# Mutating a minibinder against Enterococcus HicB

The target was a HicB family antitoxin from an Enterococcus type II toxin-antitoxin system.

Target sequence: MSEELFAVYPAVFEKETEPGYDNYFNIYFPDVPSADTYGAGLRQATQNAWESLGLNLYDRVDLPKSSDLEQVQKHFPNAIVQYVAVNLEEYAKGVTKAVPKVKKNTSIPEDVALEAESLGLNFSAVLTKGLLQEIYEIKKLRSNDKTMHRA

Starting minibinder: SRLEELVERIARFIEEKGGIAKIYRMEYSVKIRVKTKDGENRMRVVIREWPGEIAYNLYDMRKEVWIYVSEVEDAERLVEKALQ

Backbone model:
Amino acid sequence: MSEELFAVYPAVFEKETEPGYDNYFNIYFPDVPSADTYGAGLRQATQNAWESLGLNLYDRVDLPKSSDLEQVQKHFPNAIVQYVAVNLEEYAKGVTKAVPKVKKNTSIPEDVALEAESLGLNFSAVLTKGLLQEIYEIKKLRSNDKTMHRA
Amino acid sequence: SRLEELVERIARFIEEKGGIAKIYRMEYSVKIRVKTKDGENRMRVVIREWPGEIAYNLYDMRKEVWIYVSEVEDAERLVEKALQ
Repeated sequence: MSEELFAVYPAVFEKETEPGYDNYFNIYFPDVPSADTYGAGLRQATQNAWESLGLNLYDRVDLPKSSDLEQVQKHFPNAIVQYVAVNLEEYAKGVTKAVPKVKKNTSIPEDVALEAESLGLNFSAVLTKGLLQEIYEIKKLRSNDKTMHRA
Repeated sequence: SRLEELVERIARFIEEKGGIAKIYRMEYSVKIRVKTKDGENRMRVVIREWPGEIAYNLYDMRKEVWIYVSEVEDAERLVEKALQ
């Protein structure tokens, strides 16, 4: 059953030490190392962990065995270890039906990006809203100018 | 430790290829920023250990993609390409 296809894996949460990355967590999946990720603050980090796990597993034929949480904790005694779960069938439906969310190459000052993340801003949402605003303005100008602009 | 030996190996490799390695250590992992000699960030290498294996997750700054590899030679190959 689709709801019974939950993938559940232990994840290791470790605070980042690089100056300027205060409140970042690094997240390691011992059983799915390609899903390792990070996030600014606990909320974003936990969401990124869930999304990374889904992205890395949704199209796999064989799933890695899930390690026992207590065994993982023993190897990382000073980290927060907790299970992360994703419904792989639902995740796969989202990937095949939704407009793809594509990582676009953007250049913004690193200090701006870090501050925005430290304040809990959703970078993707802010960017999407800004782009939609600009698309709207260009289309308004296009209705007056008859020339189509391609980005 | 095995993790530290691999970190030092990658740091030496970066320098041999004309780059600069900036190393940031956490308790269970190490991050290496791979920079050109004029200070441009080219790659982030996150290295962490699980019994019996090392995970290398490399973010290519120009391609904006994360790449996972399980062998240090593959990580070095990606680092070298990032410095070109």

All structures and binding outcomes here were predicted by computer, not measured.

## p.Val45Ile, p.Arg48Tyr and p.Trp50Phe

On binder strand 3, Val45 made no steady contact. Arg48 lay against target Tyr28 and Pro33, hydrogen-bonded to Phe29's backbone and salt-bridged Asp36. Binder Trp50 nestled among target Pro30, Val72, His75 and Phe76.

The variant was predicted to weaken binding severely and was dropped. It had no reliable pose, perhaps because two well-connected side chains changed together.

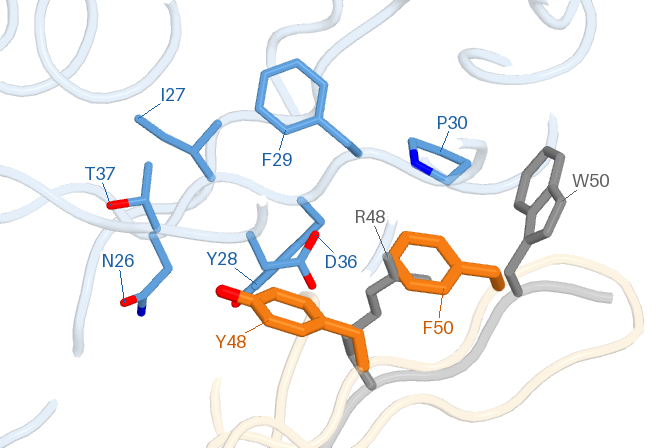
p.Trp50Phe and p.Arg48Tyr overlaid on the earlier pose, with old side chains gray, new ones orange and target residues, including Tyr28, Pro30 and Asp36, blue. Here and below, any dashes link polar atoms that lie close in one sampled model; the text goes by what most predictions agree on, which may be fewer bonds.

## p.Met61Asp, p.Val65Leu and p.Trp66Gln

Binder Met61, in a loop, and Val65, on strand 5, lacked steady contacts, while Trp66 rested on target Tyr38.

These mutations were expected to enhance affinity, and the variant became the parent sequence. In a shifted pose, Gln66 hydrogen-bonded to target Lys140 and Asp36's backbone, while binder Tyr59 met target Tyr38 and binder Glu64 reached target Leu141. Glutamine's amide may have suited this polar patch, though no mutation was tested alone.

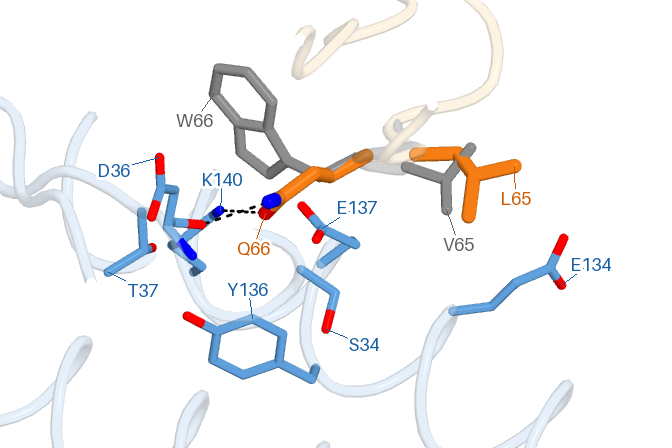
p.Trp66Gln and p.Val65Leu near target Asp36, Glu137 and Lys140, with the old binder overlaid on the new pose.

## p.Ser29Ile, p.Trp50Leu and p.Glu64Leu

Binder loop residue Ser29 hydrogen-bonded to target Glu14 and Tyr28. Trp50 covered the patch around target Phe76, and Glu64 touched target Leu141.

Predicted binding weakened sharply. The binder shifted, Ile29 lost both hydrogen bonds, and Leu50 reached only target Pro33. Leucine was possibly too small to replace the indole ring.

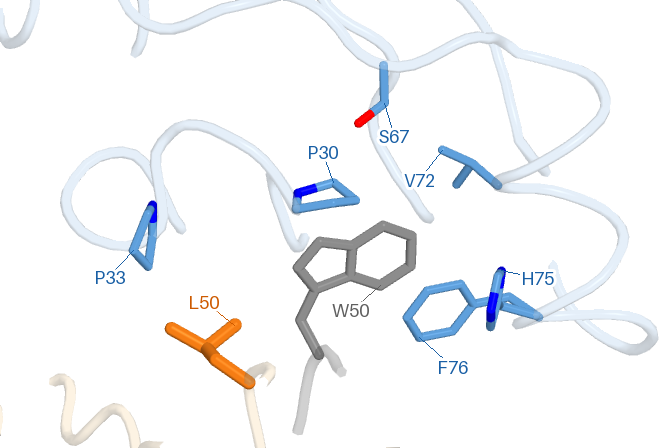
p.Trp50Leu with target Pro30, Pro33, Val72, His75 and Phe76.

## p.Thr36Asp, p.Val46Ile and p.Arg48Trp

Binder loop residue Thr36 had no steady partner, Val46 on strand 3 grazed target Tyr28, and Arg48 paired with target Asp36.

Expected affinity was about unchanged, so the parent sequence stayed. Trp48 spread across target Tyr28, Phe29, Pro30, Pro33 and Phe76 and hydrogen-bonded to Asp36. Packing lost elsewhere may have offset these gains.

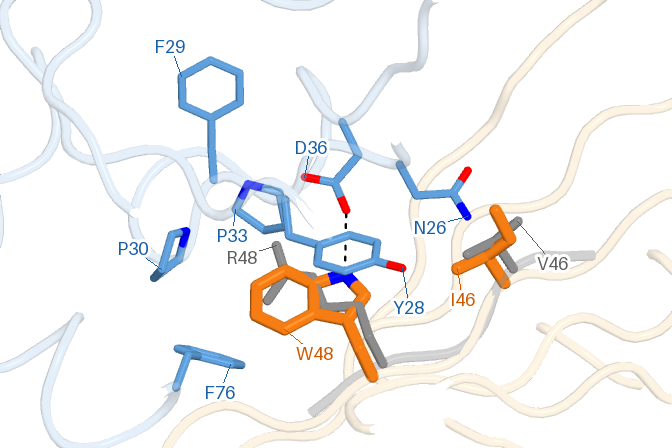
p.Arg48Trp and p.Val46Ile with target Tyr28, Asp36 and Phe76.

## p.Arg25Asn, p.Arg48Met and p.Glu49Gln

On binder strand 1, Arg25's backbone bonded to target Thr17. Arg48 held its salt bridge, and Glu49 brushed target Phe76.

This combination was expected to reduce affinity greatly. Asn25 kept the backbone bond. Met48 lay against target Tyr28 and Phe76 but lacked arginine's polar contacts, a likely cost.

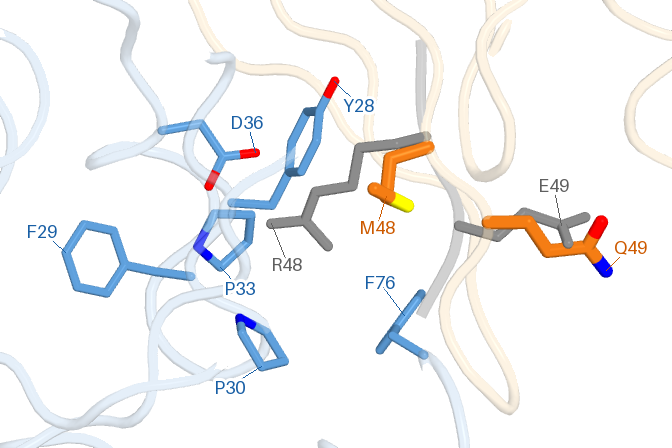
p.Arg48Met and p.Glu49Gln with target Tyr28, Asp36 and Phe76.

## p.Arg44Val, p.Arg48Met and p.Tyr68Ile

Binder strand 3 bonded to target Tyr38 through Arg44 and to target Asp36 through Arg48. On strand 5, Tyr68 covered target Pro33 and Ser34.

Binding was predicted to weaken drastically. No dependable pose emerged, so the loss could not be traced to particular contacts.

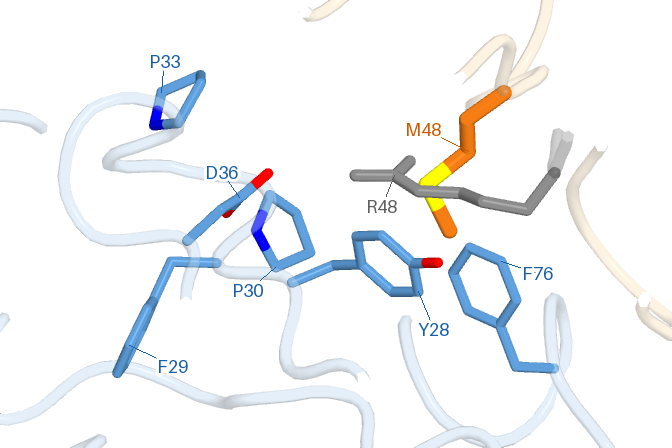
p.Arg48Met with target Tyr28, Phe29 and Asp36.

## p.Ser29Ala, p.Val46Ile and p.Leu65Val

Binder Ser29 bonded to target Glu14 and Tyr28, whereas Val46 and Leu65 only skimmed the target.

Predicted binding held roughly level, and the parent sequence was retained. Ala29 still touched target Tyr28, suggesting that serine's hydrogen bonds were dispensable here.

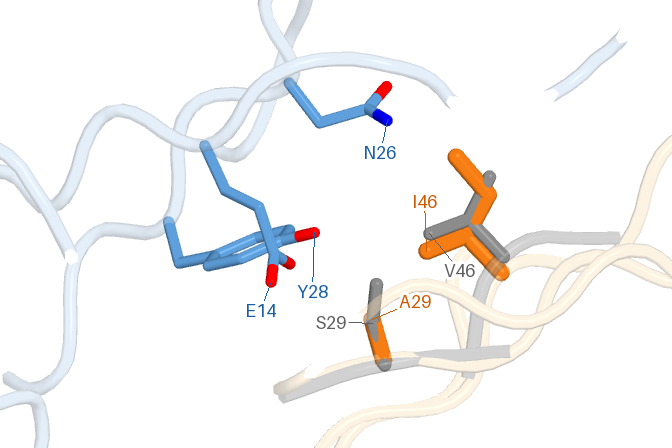
p.Ser29Ala and p.Val46Ile with target Glu14, Asn26 and Tyr28.

## p.Tyr28Phe, p.Arg44Lys and p.Arg48Tyr

The binder's own Tyr28, in a loop, lay along target Glu14 and Phe76 through Ala79, hydrogen-bonding to Asn78's backbone. The two arginines engaged target Tyr38 and Asp36.

A large reduction in affinity was expected. Phe28 kept the packing but lost the bond to target Asn78, and Lys44 scarcely reached target Tyr38. Tyr48 hydrogen-bonded to target Asp36 without pairing charges. These polar losses probably added up.

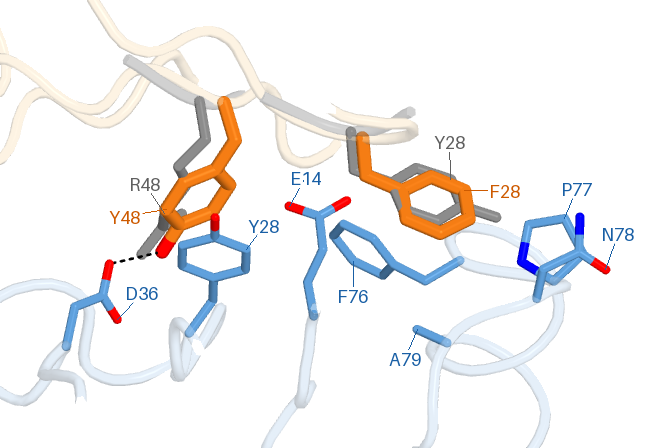
p.Tyr28Phe and p.Arg48Tyr with target Asp36, Phe76 and Asn78.

## p.Met26Leu, p.Arg48Leu and p.Glu64Gln

Binder loop residue Met26 rested on target Glu14, Glu16 and Thr17. Arg48 paired with target Asp36, and Glu64 touched target Leu141.

The mutations were predicted to weaken binding markedly. Gln64 kept its contact, but target Thr17 lost both its packing with position 26 and its bond to binder Arg25. Leu48 offered the aspartate no partner, which likely contributed.

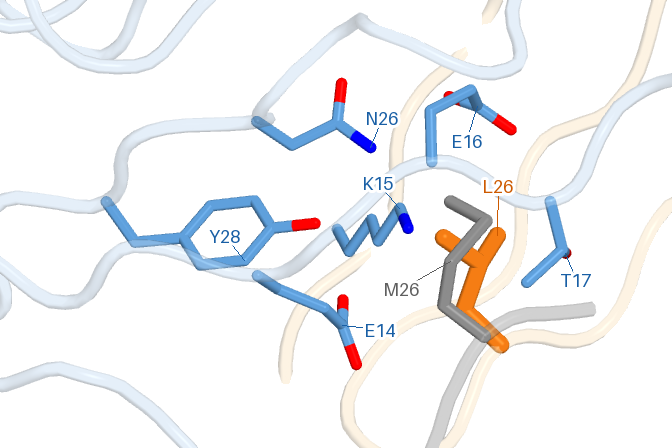
p.Met26Leu with target Glu14, Glu16 and Thr17.

## p.Glu27Ile, p.Arg44Thr and p.Leu65Lys

Binder loop residue Glu27 hydrogen-bonded to target Asn78 and, through its backbone, Glu14. Arg44 bonded to target Tyr38, and Leu65 grazed target Gln133, Glu134 and Glu137.

Expected affinity fell steeply, and the binder could not be placed reliably. Isoleucine's side chain cannot hydrogen-bond, but the cause remained uncertain.

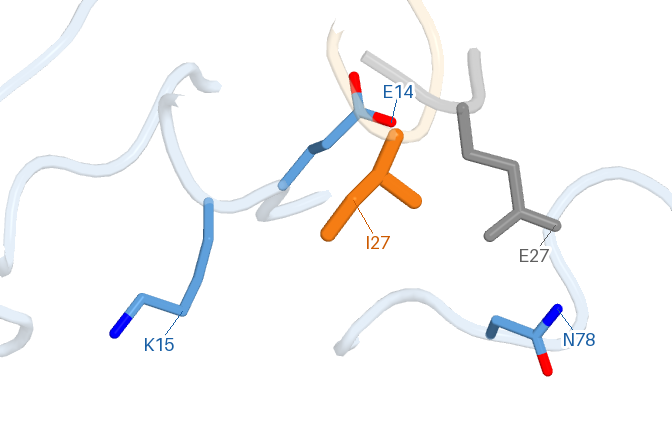
p.Glu27Ile overlaid on the earlier pose, with target Glu14, Lys15 and Asn78.

## p.Tyr28His, p.Asn57Tyr and p.Leu65Lys

Binder Tyr28 lined the target loop around Asn78, Asn57 on strand 4 bonded to target Pro33's backbone, and Leu65 sat at the rim.

Much weaker binding was predicted. Without a trustworthy pose, contacts could not explain why.

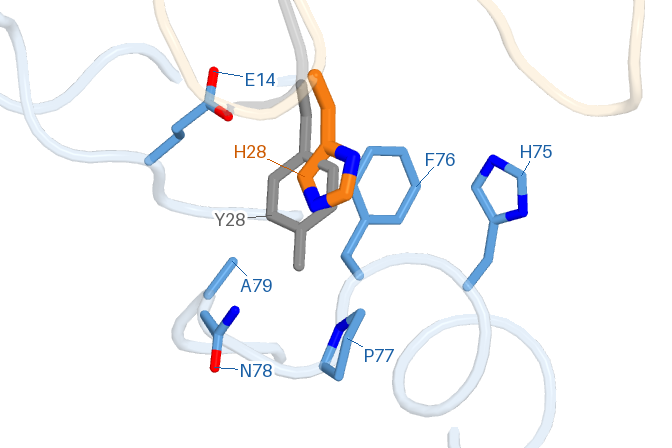
p.Tyr28His with target Glu14, Phe76, Pro77 and Asn78.

## p.Met26Tyr, p.Arg48Leu and p.Glu49Trp

Binder Met26 lay beside target Glu16, Arg48 engaged target Asp36, and Glu49 lightly touched target Phe76.

The variant was expected to reduce affinity substantially. Tyr26 added a hydrogen bond to target Glu16, but neighboring binder residues lost contacts with target Glu14, Thr17 and Pro19. Those losses, and the missing salt bridge at Leu48, apparently outweighed it.

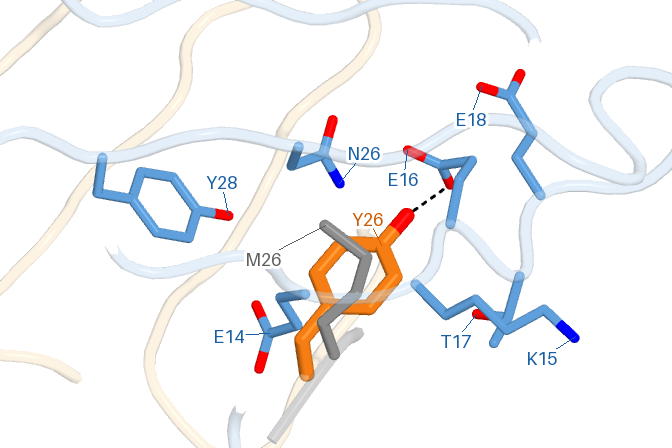
p.Met26Tyr with target Glu14, Glu16 and Thr17.

## p.Arg33Ile, p.Arg48Lys and p.Glu49Asp

On binder strand 2, Arg33 salt-bridged target Glu18 and bonded to Tyr21. Arg48 linked target Phe29 and Asp36, while Glu49 made little contact.

The changes were predicted to weaken binding greatly. In a shifted pose, Ile33 lost both polar interactions. Lys48 preserved its salt bridge but not the bond to target Phe29, so its charge was apparently insufficient in this combination.

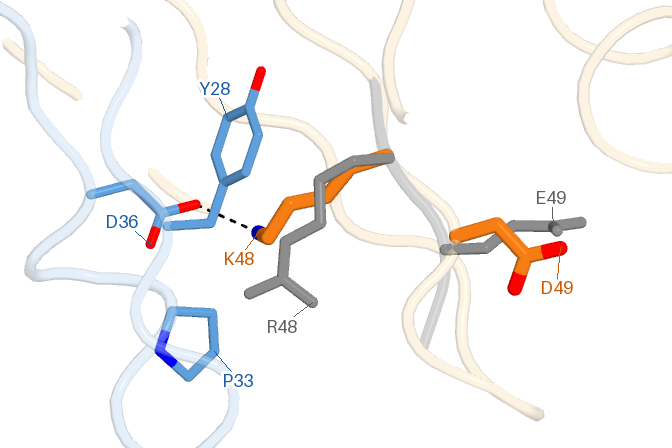
p.Arg48Lys and p.Glu49Asp near target Tyr28, Pro33 and Asp36, with the old binder overlaid on the new pose.

## p.Arg48Ser, p.Glu49Lys and p.Glu53Arg

Near the salt-bridging Arg48, binder Glu49 and strand 4's Glu53 only brushed target Phe76 and Pro30, respectively.

Reduced affinity was expected. Ser48 touched only target Tyr28, and binder Trp50 left target Val72 and His75. Arg53 bonded to target Pro30's backbone and leaned on Pro33, perhaps compensating in part.

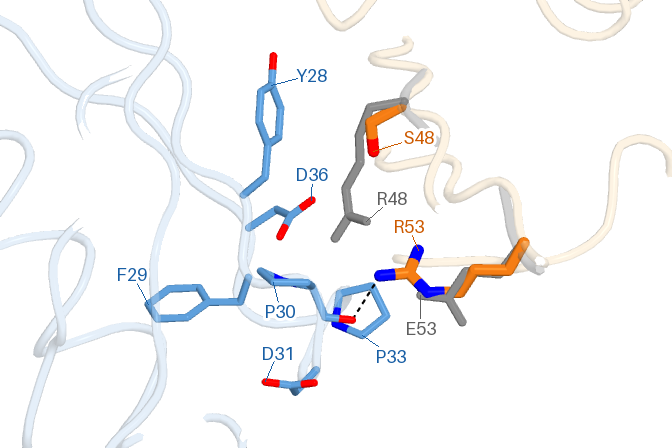
p.Arg48Ser and p.Glu53Arg with target Tyr28, Pro30 and Pro33.

## p.Leu3Lys, p.Arg48Trp and p.Ala75Val

Leu3 and Ala75, in the binder's helices, made no steady target contact. Arg48 engaged target Tyr28, Phe29 and Asp36.

This variant was predicted to strengthen binding and became the parent sequence. The pose shifted, and Trp48 covered target Val12, Glu14, Asn26, Tyr28 and Phe76 while hydrogen-bonding to Asp36. Indole offers both a broad face and a hydrogen-bond donor, which plausibly suited this mixed surface. However, the earlier Trp48 variant had been neutral, so the accompanying mutations probably mattered in one case or both.

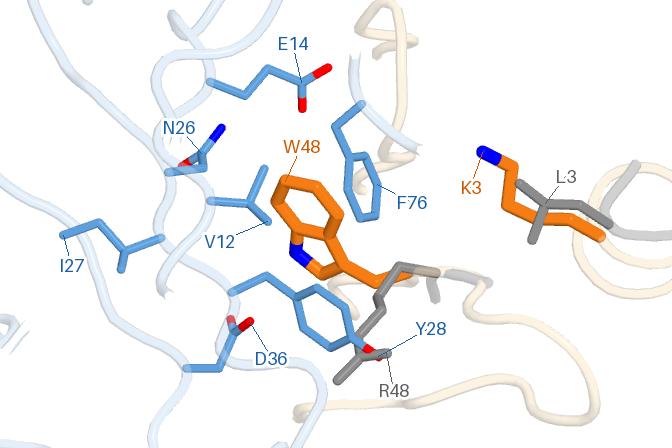
p.Arg48Trp and p.Leu3Lys, with target Val12, Asn26, Tyr28, Asp36 and Phe76.

## p.Ala55Val, p.Glu64Tyr and p.Tyr68Leu

On binder strand 4, Ala55 grazed target Tyr28 and Pro33. Glu64 now lacked a steady partner, and Tyr68 covered target Pro33 and Ser34.

The mutations were expected to reduce affinity sharply. The binder moved, leaving Leu68 only faintly touching target Leu55, and Trp48 lost target Val12, Asn26 and its bond to Asp36. Tyr68's ring or Ala55's small size may have steadied the previous pose.

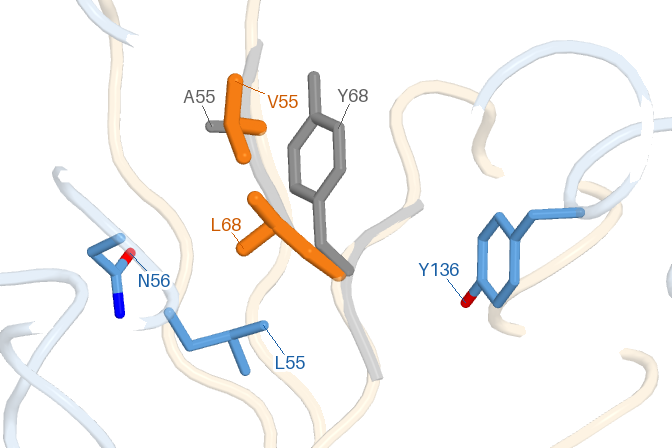
p.Tyr68Leu and p.Ala55Val with target Leu55, Asn56 and Tyr136, the old binder overlaid on the new pose.

## The final design

The best design carried p.Met61Asp, p.Val65Leu and p.Trp66Gln, plus p.Leu3Lys, p.Arg48Trp and p.Ala75Val. It was predicted to bind far more strongly than the starting minibinder, with a confidently modelled interface.

Final sequence: SRKEELVERIARFIEEKGGIAKIYRMEYSVKIRVKTKDGENRMRVVIWEWPGEIAYNLYDDRKELQIYVSEVEDVERLVEKALQ

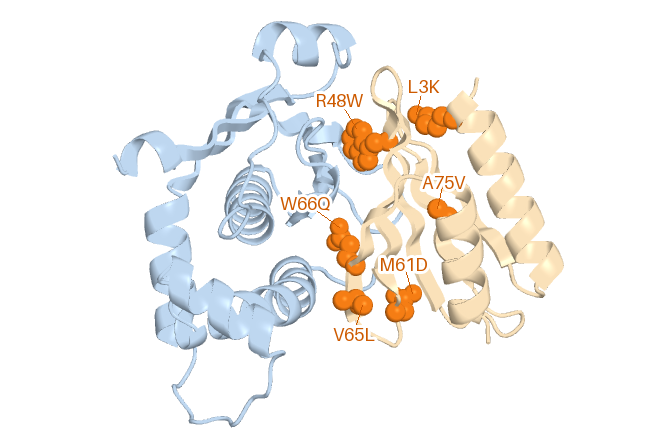
The final complex, with the target pale blue, the binder pale orange and side chains that differ from the start as orange spheres.

## What this target wants from a binder

The predictions favored a binder whose residues 24 to 29 ran alongside the target, making backbone hydrogen bonds to its Glu14 and Thr17. Within that stretch, Met26 supplied packing, Glu27 and Tyr28 bonded to target Asn78, and position 29 accepted a small serine or alanine. Nearby, the binder's positive Lys31 and Arg33 complemented target Glu16 and Glu18.

At binder position 48, they favored a large side chain that could both cover target Tyr28 and donate a hydrogen bond to target Asp36: tryptophan in the best design, or arginine. The remaining support came from binder Trp50 near target Phe76, aromatic Tyr68 over target Pro33, and the amides of Asn57 and Gln66 bonding to the target backbone.

The predictions disfavored variants with methionine, leucine, serine, lysine or tyrosine at binder position 48, and those that shrank binder Tyr28, Trp50 or Tyr68. Because mutations always came in groups, each preference remained an inference.